# Substitutions in a nanobody against a putative pterin-4-alpha-carbinolamine dehydratase

The target is a putative bacterial pterin-4-alpha-carbinolamine dehydratase.

Target sequence: MKPSTKLSPSEITERLKTLPGWRLEDGAIVREYQTDGWPTTLMLVNAIGFLAEAADHHPDLAVSWGKVGVKLWTHSAGGLTASDVELAQLIEQTALWRPQPGKSALRGTTKKFVG

Starting nanobody, numbered sequentially along the chain: QVKLEESGGGLVQAGGSLRLSCAASERSLVIAEMAWFRQAPGAEREFVAVIQMFNGNTYYADSVKGRFTISRDNAKVTVYLQMNNLKREDTAVYFCAVNFVNTLGDEEKDYVYWGQGTQVTVSS

Structure prediction before any mutation:
């Protein structure tokens, strides 16, 4: 499938299995991340911005104290494409990655951080 | 849908070695972790090993630590299981599985897509 091809409803349903916490809303996929305050919110915005710029595919963001909303869809396709799903997966896997206790040399943050 | 193709199973003498492979067919999805599970006759499917694709971090069931090594090739989206010093209790169908979160998950429910399995039989 070409990355710019609009996904069918059944394709969207299947791919959402790979994105726990994301939902379909008005032809887009959306995710709301909670954070422990403004500095973490800005760090998350910058992390998402880095991934989006590297991918040359950009979400709409809604930023407020302790919260980042992410909305992905493809304007040129008039709907969701594989590009939206792939970027959403990278965002999710980056935002929520943590070293696992007893399974990593890294200790991980003790802050509430991102959820 | 991700299709997973396991290979490398077979019959081996106790103390011997086998190497399993599992290749994922879908390239437009970002697989976070690939894992091996196994199921002996009459038993529930049990966790064997998992690897995080982006950093290579691994986690093993206690019963296989020191004998089994999981590895990956990100370019081929493939996971391997090197099984050394095989014992009769390692006889099982071995299943490859994938998930899309970075948890080093060790439970069946953590995994979204599963292969059909490859038989490993360890004879005395």
């Amino acid at each position: 499938m070409k990355p710019s091809t609009k996904l069918s409803p059944s394709e969207i349903t299947e791919r959402l299995k790979t994105l726990p916490g994301w939902r379909l809303e008005d032809g887009a996929i959306v995710r709301e991340y909670q954070t422990d305050g403004w500095p973490t919110t800005l760090m998350l915005v910058n992390a998402i911005g880095f991934l989006a710029e590297a991918a040359d595919h950009h979400p709409d963001l809604a930023v407020s104290w302790g919260k980042v909303g992410v909305k992905l869809w493809t304007h040129s396709a008039g709907g969701l494409t594989a590009s939206d799903v792939e970027l959403a997966q990278l965002i999710e896997q980056t935002a929520l990655w943590r070293p696992q206790p007893g399974k990593s040399a890294l200790r991980g943050t003790t802050k509430k951080f991102v959820g | 849908q991700v299709k997973l193709e396991e290979s490398g199973g077979g019959l081996v003498q106790a103390g011997g070695s086998l190497r399993l492979s599992c290749a994922a067919s879908e390239r437009s999805l970002v697989i976070a972790e690939m894992a091996w599970f196994r199921q002996a006759p009459g038993a529930e499917r049990e966790f064997v090993a998992v690897i995080q694709m982006f950093n290579g971090n691994t986690y093993y069931a206690d019963s296989v630590k020191g004998r089994f090594t999981i590895s990956r090739d990100n370019a081929k989206v493939t996971v391997y299981l090197q099984m050394n010093n095989l014992k009769r209790e390692d006889t099982a169908v071995y299943f490859c599985a994938v998930n899309f979160v970075n948890t080093l998950g060790d439970e069946e429910k953590d995994y979204v897509y599963w292969g059909q399995g490859t038989q490993v039989t360890v004879s005395s």

All structures and binding effects here are computed, not measured.

## p.Asn102Met/p.Thr103Val

In the binder's CDR3 loop, Asn102 hydrogen-bonds to the backbone of target Gln93 and rests against target Trp97, while Thr103 grazes target Gln100. Would you expect methionine and valine here to help the binder engage?

No, they should greatly hinder engagement, so the starting design stays. No reliable binding pose emerges. Losing asparagine's hydrogen bond may contribute, but the two effects cannot be separated.

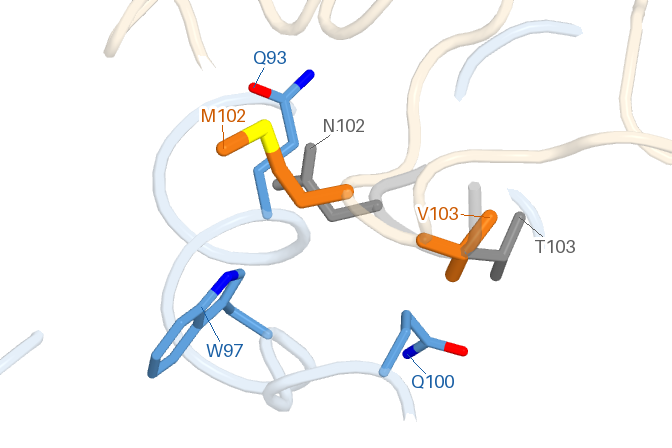
The p.Asn102Met/p.Thr103Val sites, with old side chains gray, new ones orange, and target Gln93, Trp97 and Gln100 blue. Each close-up shows one of several predicted models, with close polar atoms joined by dashes; only those that persist from model to model count as bonds in the text.

## p.Val112Leu

Val112 in CDR3 just brushes target Lys17. With leucine, would the binder hold on more firmly?

No, about as firmly as before, by prediction, and valine stays. The longer leucine lies against Lys17, but contact with a flexible lysine probably adds little.

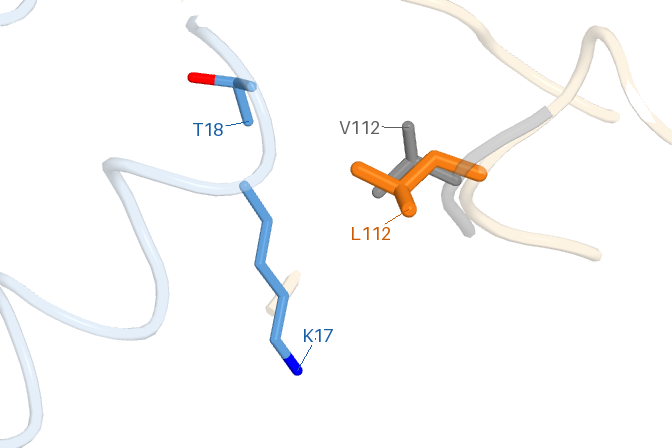
The p.Val112Leu site with target Lys17 and Thr18.

## p.Ser28Asn/p.Leu104Asp

Ser28 in CDR1 hydrogen-bonds to target Arg15. Leu104 in CDR3 leans on target Lys103 and forms a backbone hydrogen bond with it. Weaker or stronger: this mutant?

Much weaker, by prediction, and it is dropped. It has no dependable pose. Aspartate might seem a good partner for lysine, but it sacrifices leucine's nonpolar surface; Asn28 could equally be responsible.

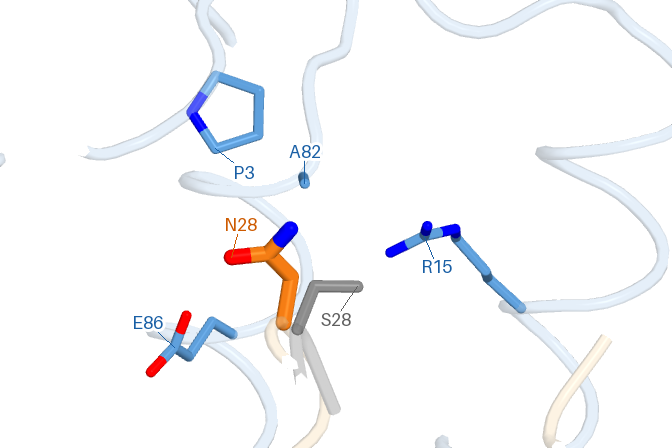
The p.Ser28Asn site with target Pro3, Arg15, Ala82 and Glu86.

## p.Leu29Tyr

Leu29 in CDR1 sits against target Gln89. Should tyrosine be avoided here?

No, it boosts predicted binding, and this becomes the best design so far. Tyr29 instead contacts target Arg15 and Thr18, where its broad ring probably covers the helix surface well.

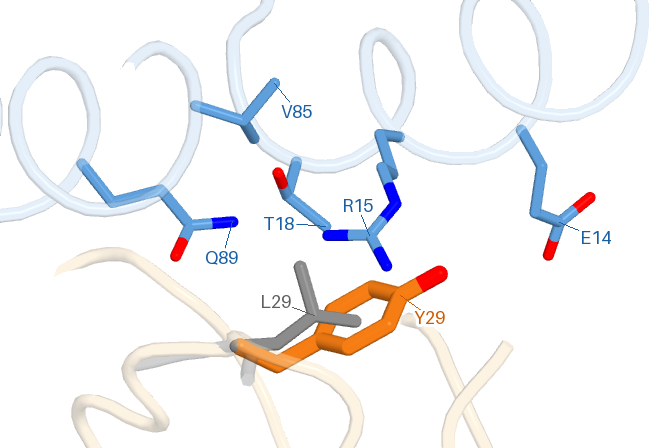
The p.Leu29Tyr site with target Glu14, Arg15, Thr18, Val85 and Gln89.

## p.Arg27Lys/p.Tyr59Phe

Arg27 in CDR1 makes no lasting target contact, while Tyr59 in CDR2 rests on target Lys103. Would you expect this pair of substitutions to aid engagement?

Yes, it should help, and both are carried forward. Lys27 also lacks a steady partner, and Phe59 keeps the Lys103 contact. The hydroxyl seems dispensable, but the contacts do not explain the gain.

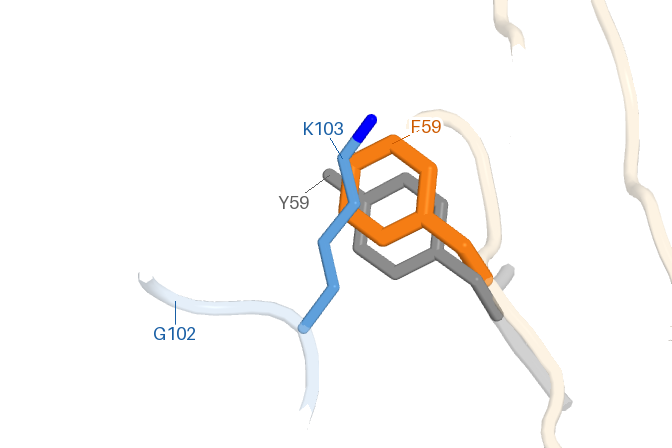
The p.Tyr59Phe site with target Gly102 and Lys103.

## p.Val30Asn/p.Tyr113Lys

Val30 in CDR1 nestles against target Glu86 and Gln89, with backbone hydrogen bonds to Gln89 and Gln93. Tyr113 in CDR3 touches and hydrogen-bonds to target Glu14. Would this mutant grip more firmly?

No, far less firmly in the prediction, so it is discarded. No convincing complex forms. Lysine could in principle pair with Glu14, but lost packing at either position may outweigh that.

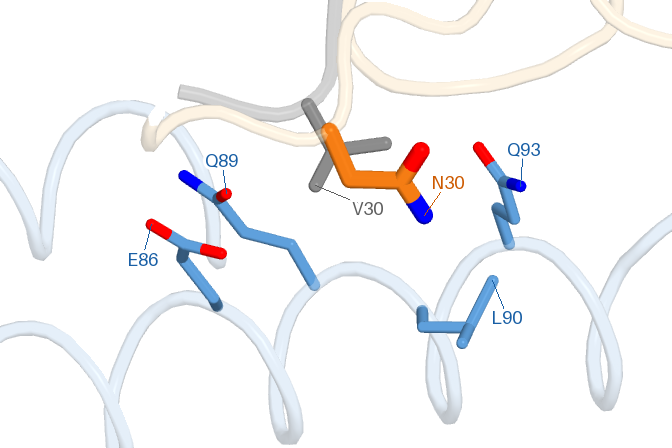
The p.Val30Asn site with target Glu86, Gln89, Leu90 and Gln93.

## p.Val30Ile/p.Phe100Ile

Binder Val30 meets target Glu86, Gln89 and Gln93. Phe100 in CDR3 covers target Thr18 and makes a backbone hydrogen bond to Gln93. Weaker or stronger: the binder with isoleucine at both?

Far weaker, as modelled, and neither is kept. The pose is uncertain. Both positions remain hydrophobic, which suggests that shape matters at one or both.

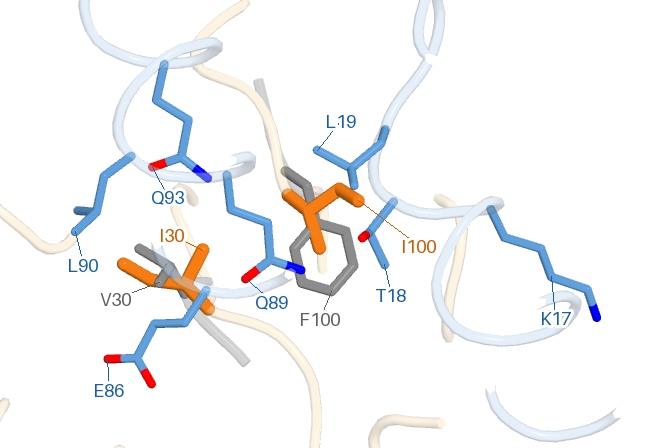
The p.Val30Ile/p.Phe100Ile mutant laid onto the earlier design's pose, with target residues including Thr18, Glu86, Gln89 and Gln93.

## p.Tyr113Trp

Binder Tyr113 offers target Glu14 both packing and a hydrogen bond. Should tryptophan be avoided here?

Yes, predicted binding drops sharply, so tyrosine stays. Trp113 touches target Glu14 and Thr18 but loses the hydrogen bond. A larger ring apparently cannot replace the hydroxyl beside this acidic residue.

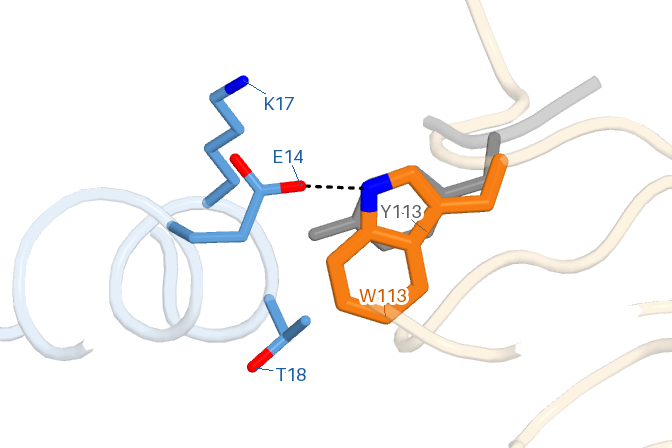
The p.Tyr113Trp site with target Glu14, Lys17 and Thr18.

## p.Gln52Trp

Gln52 in CDR2 only skims target Trp97. Would you expect tryptophan to improve engagement?

No, it should hinder engagement severely, and it is dropped. Trp52 does settle against Trp97, but binder Phe54 loses its own contact there. The bulky newcomer probably displaces a better partner.

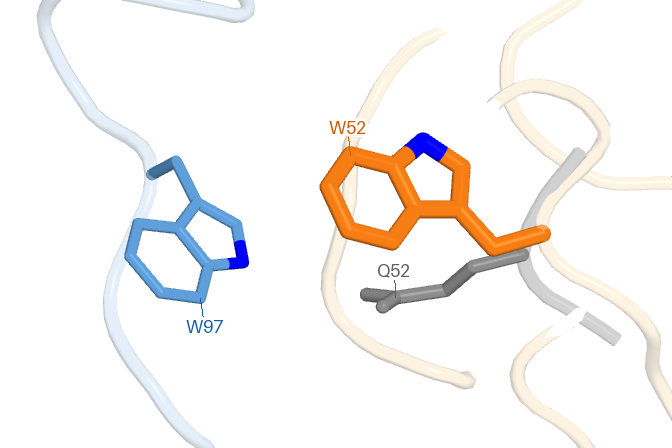
The p.Gln52Trp site with target Trp97.

## p.Phe100Met/p.Asn102Tyr

Binder Phe100 contacts target Thr18 and Gln93, and binder Asn102 adjoins target Trp97. With methionine and tyrosine, would the hold be firmer?

No, it is predicted to be much looser, and both are set aside. No trustworthy pose is found. Methionine may lack the necessary flat surface, or tyrosine may crowd Trp97.

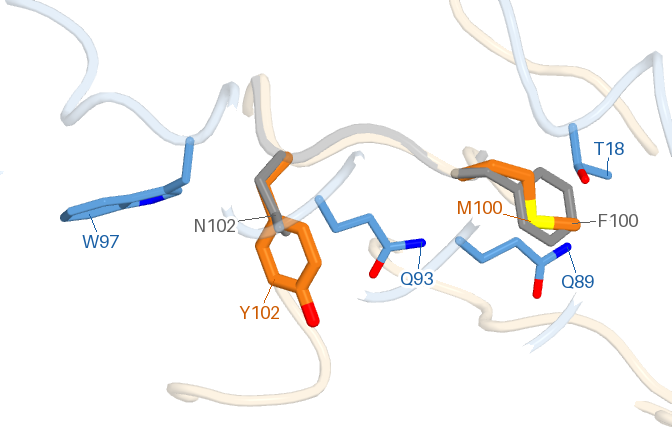
The p.Phe100Met/p.Asn102Tyr mutant laid onto the earlier design's pose, with target Thr18, Gln89, Gln93 and Trp97.

## p.Ser28Thr/p.Glu33Gln/p.Val112Leu

On the binder, Ser28 hydrogen-bonds to target Arg15, Glu33 in CDR1 has no steady target partner, and Val112 grazes target Lys17. Weaker or stronger: this mutant?

Much weaker, by computation, so it is discarded. Each substitution is conservative, and without a reliable pose, contacts cannot explain the loss.

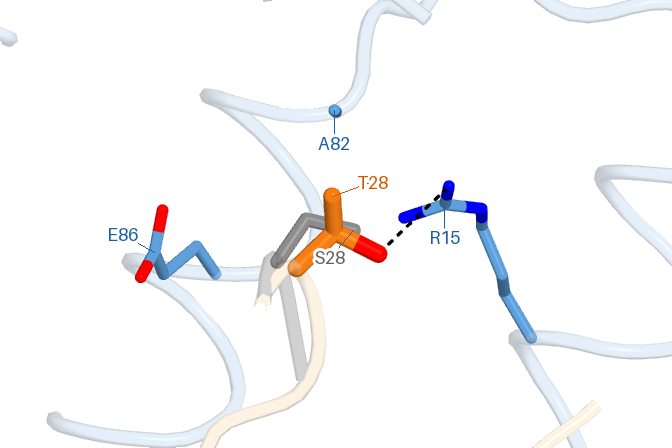
The p.Ser28Thr site with target Arg15, Ala82 and Glu86.

## p.Ser28Thr/p.Phe59Tyr/p.Val112Leu

Binder Ser28, Phe59 and Val112 meet target Arg15, Lys103 and, faintly, Lys17, respectively. Should this combination be avoided?

Yes, predicted binding falls steeply, and nothing is kept. Again the binder cannot be placed with confidence. Sharing Thr28 and Leu112 with the previous mutant casts suspicion on that pairing without singling out either.

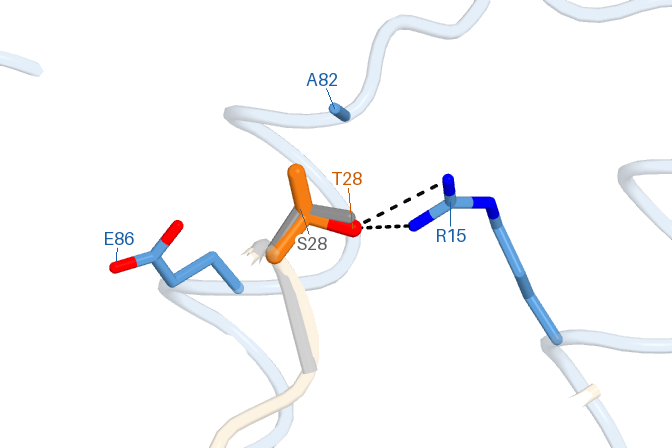
Target Arg15, Ala82 and Glu86 around p.Ser28Thr.

## p.Ser28Thr/p.Val101Arg/p.Thr103His

Binder Ser28 hydrogen-bonds to target Arg15. In CDR3, Val101 brushes target Pro20, and Thr103 skims target Gln100 and Lys103. Would you expect these substitutions to help?

Yes, they should, and this becomes the best design so far. Thr28 keeps the Arg15 bond and adds contact with target Ala82, plausibly through its extra methyl group. His103 rests on Gln100, while Arg101 has no lasting target contact. The added packing may explain the gain, though no single substitution can be credited.

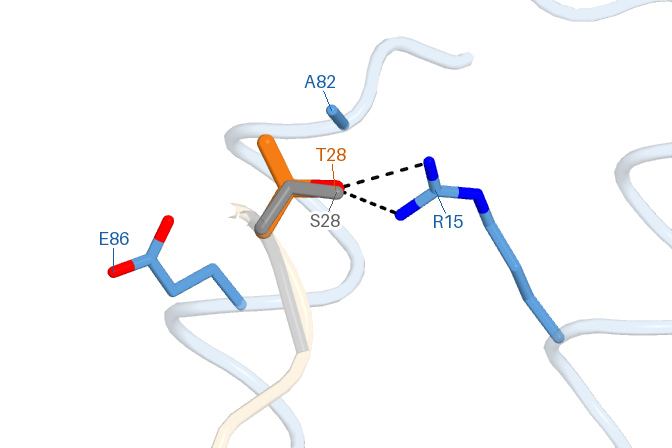
The p.Ser28Thr site beside target Arg15, Ala82 and Glu86.

## p.Gln52Leu/p.Met53Trp/p.Phe59Tyr

In CDR2, Gln52 grazes target Trp97, Met53 has no steady target partner, and Phe59 lies on target Lys103. Would this mutant hold on more firmly?

No, less firmly, by prediction, so it is dropped. Neither Leu52 nor Trp53 steadily engages the target, while Tyr59 retains the Lys103 contact. The added hydrophobic surface apparently buys nothing, but the cause of the decline is unclear.

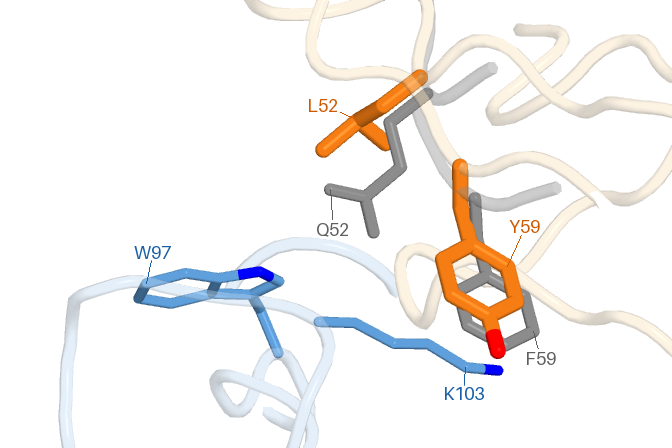
The p.Gln52Leu/p.Phe59Tyr sites with target Trp97 and Lys103.

## p.Phe59Tyr/p.Asn99Gly

Binder Phe59 rests on target Lys103, while Asn99 in CDR3 makes no lasting target contact. Weaker or stronger: this mutant?

Neither, as modelled, and the best design so far stands. Tyr59 still meets Lys103. Binder Asp106 loses its salt bridge to that lysine, suggesting that the bridge is dispensable or its loss is offset.

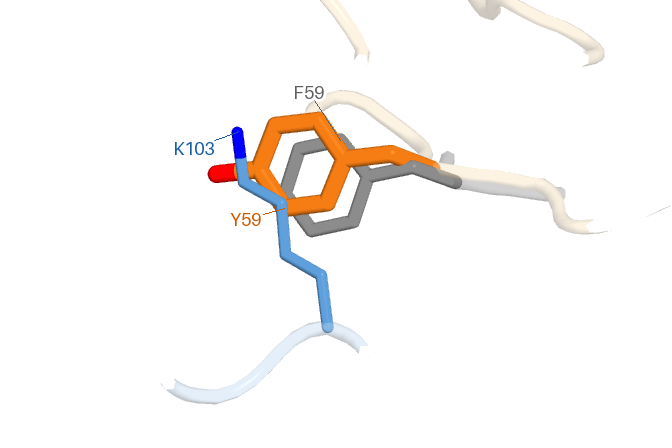
The p.Phe59Tyr site with target Lys103.

## p.Lys27Arg

Lys27 in CDR1 has no steady target contact. Should a return to arginine be avoided?

Not necessarily; it is predicted to be neutral, and lysine stays. Arg27 finds no partner either. This suggests that Phe59 supplied the earlier gain from p.Arg27Lys/p.Tyr59Phe, although the binder has since changed elsewhere.

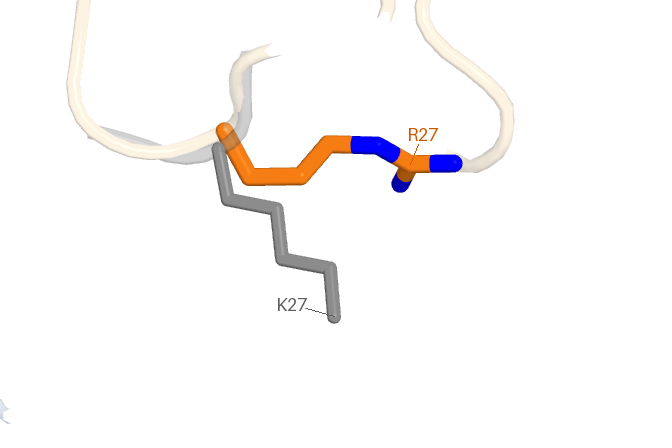
The p.Lys27Arg site, with no target residue close enough to draw.

## p.Glu33Gln/p.Phe59Tyr

Binder Glu33 lacks a lasting target contact, and binder Phe59 leans on target Lys103. Would you expect glutamine and tyrosine to aid engagement?

No, they should hinder it, and neither is kept. Gln33 finds no steady partner, and Tyr59 stays on Lys103. Binder Asn102 gains packing and a hydrogen bond with target Gln93, and binder Leu104 gains a backbone hydrogen bond to target Gln100. These extra contacts leave the decline unexplained.

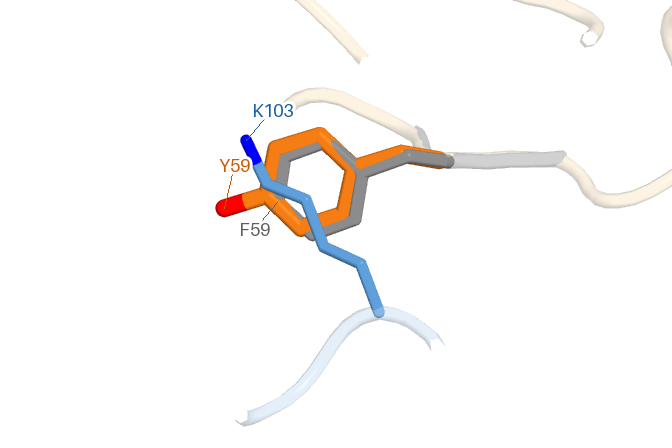
Target Lys103 beside p.Phe59Tyr.

## The design with p.Arg27Lys/p.Ser28Thr/p.Leu29Tyr/p.Tyr59Phe/p.Val101Arg/p.Thr103His

The overall best design carries these six substitutions. It is predicted to bind far better than the starting nanobody, with moderate confidence in the modelled interface.

Final sequence: QVKLEESGGGLVQAGGSLRLSCAASEKTYVIAEMAWFRQAPGAEREFVAVIQMFNGNTFYADSVKGRFTISRDNAKVTVYLQMNNLKREDTAVYFCAVNFRNHLGDEEKDYVYWGQGTQVTVSS

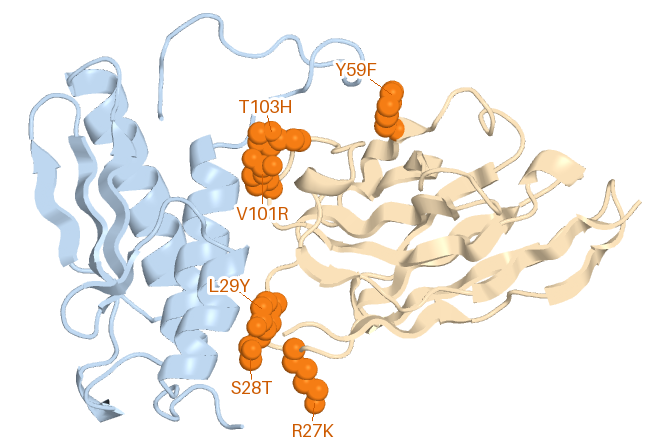
The whole final complex, with the target pale blue, the binder pale orange, and side chains that differ from the start as orange spheres.

## What this target wants from a binder

Along the target's helices, the predictions favor tyrosine at binder position 29, against Arg15 and Thr18, and a hydrogen-bonding tyrosine at 113, against Glu14. Single substitutions support both. They also favor a small hydroxyl side chain at 28 for target Arg15, and keeping binder Val30 and Phe100, which combine nonpolar packing with backbone bonds to target Gln93. That evidence comes only from combined substitutions.

At the target's loop, the favored binder places Phe54 and the compact Asn102 against Trp97, and His103 against Gln100. It surrounds target Lys103 with nonpolar Phe59 and Leu104 and acidic Asp106.

The predictions argue against tryptophan at binder position 52 or 113, and against the tested combinations that replace Val30, Phe100, Asn102 or Leu104. They favor preserving existing packing and hydrogen bonds over simply adding bulk or contacts.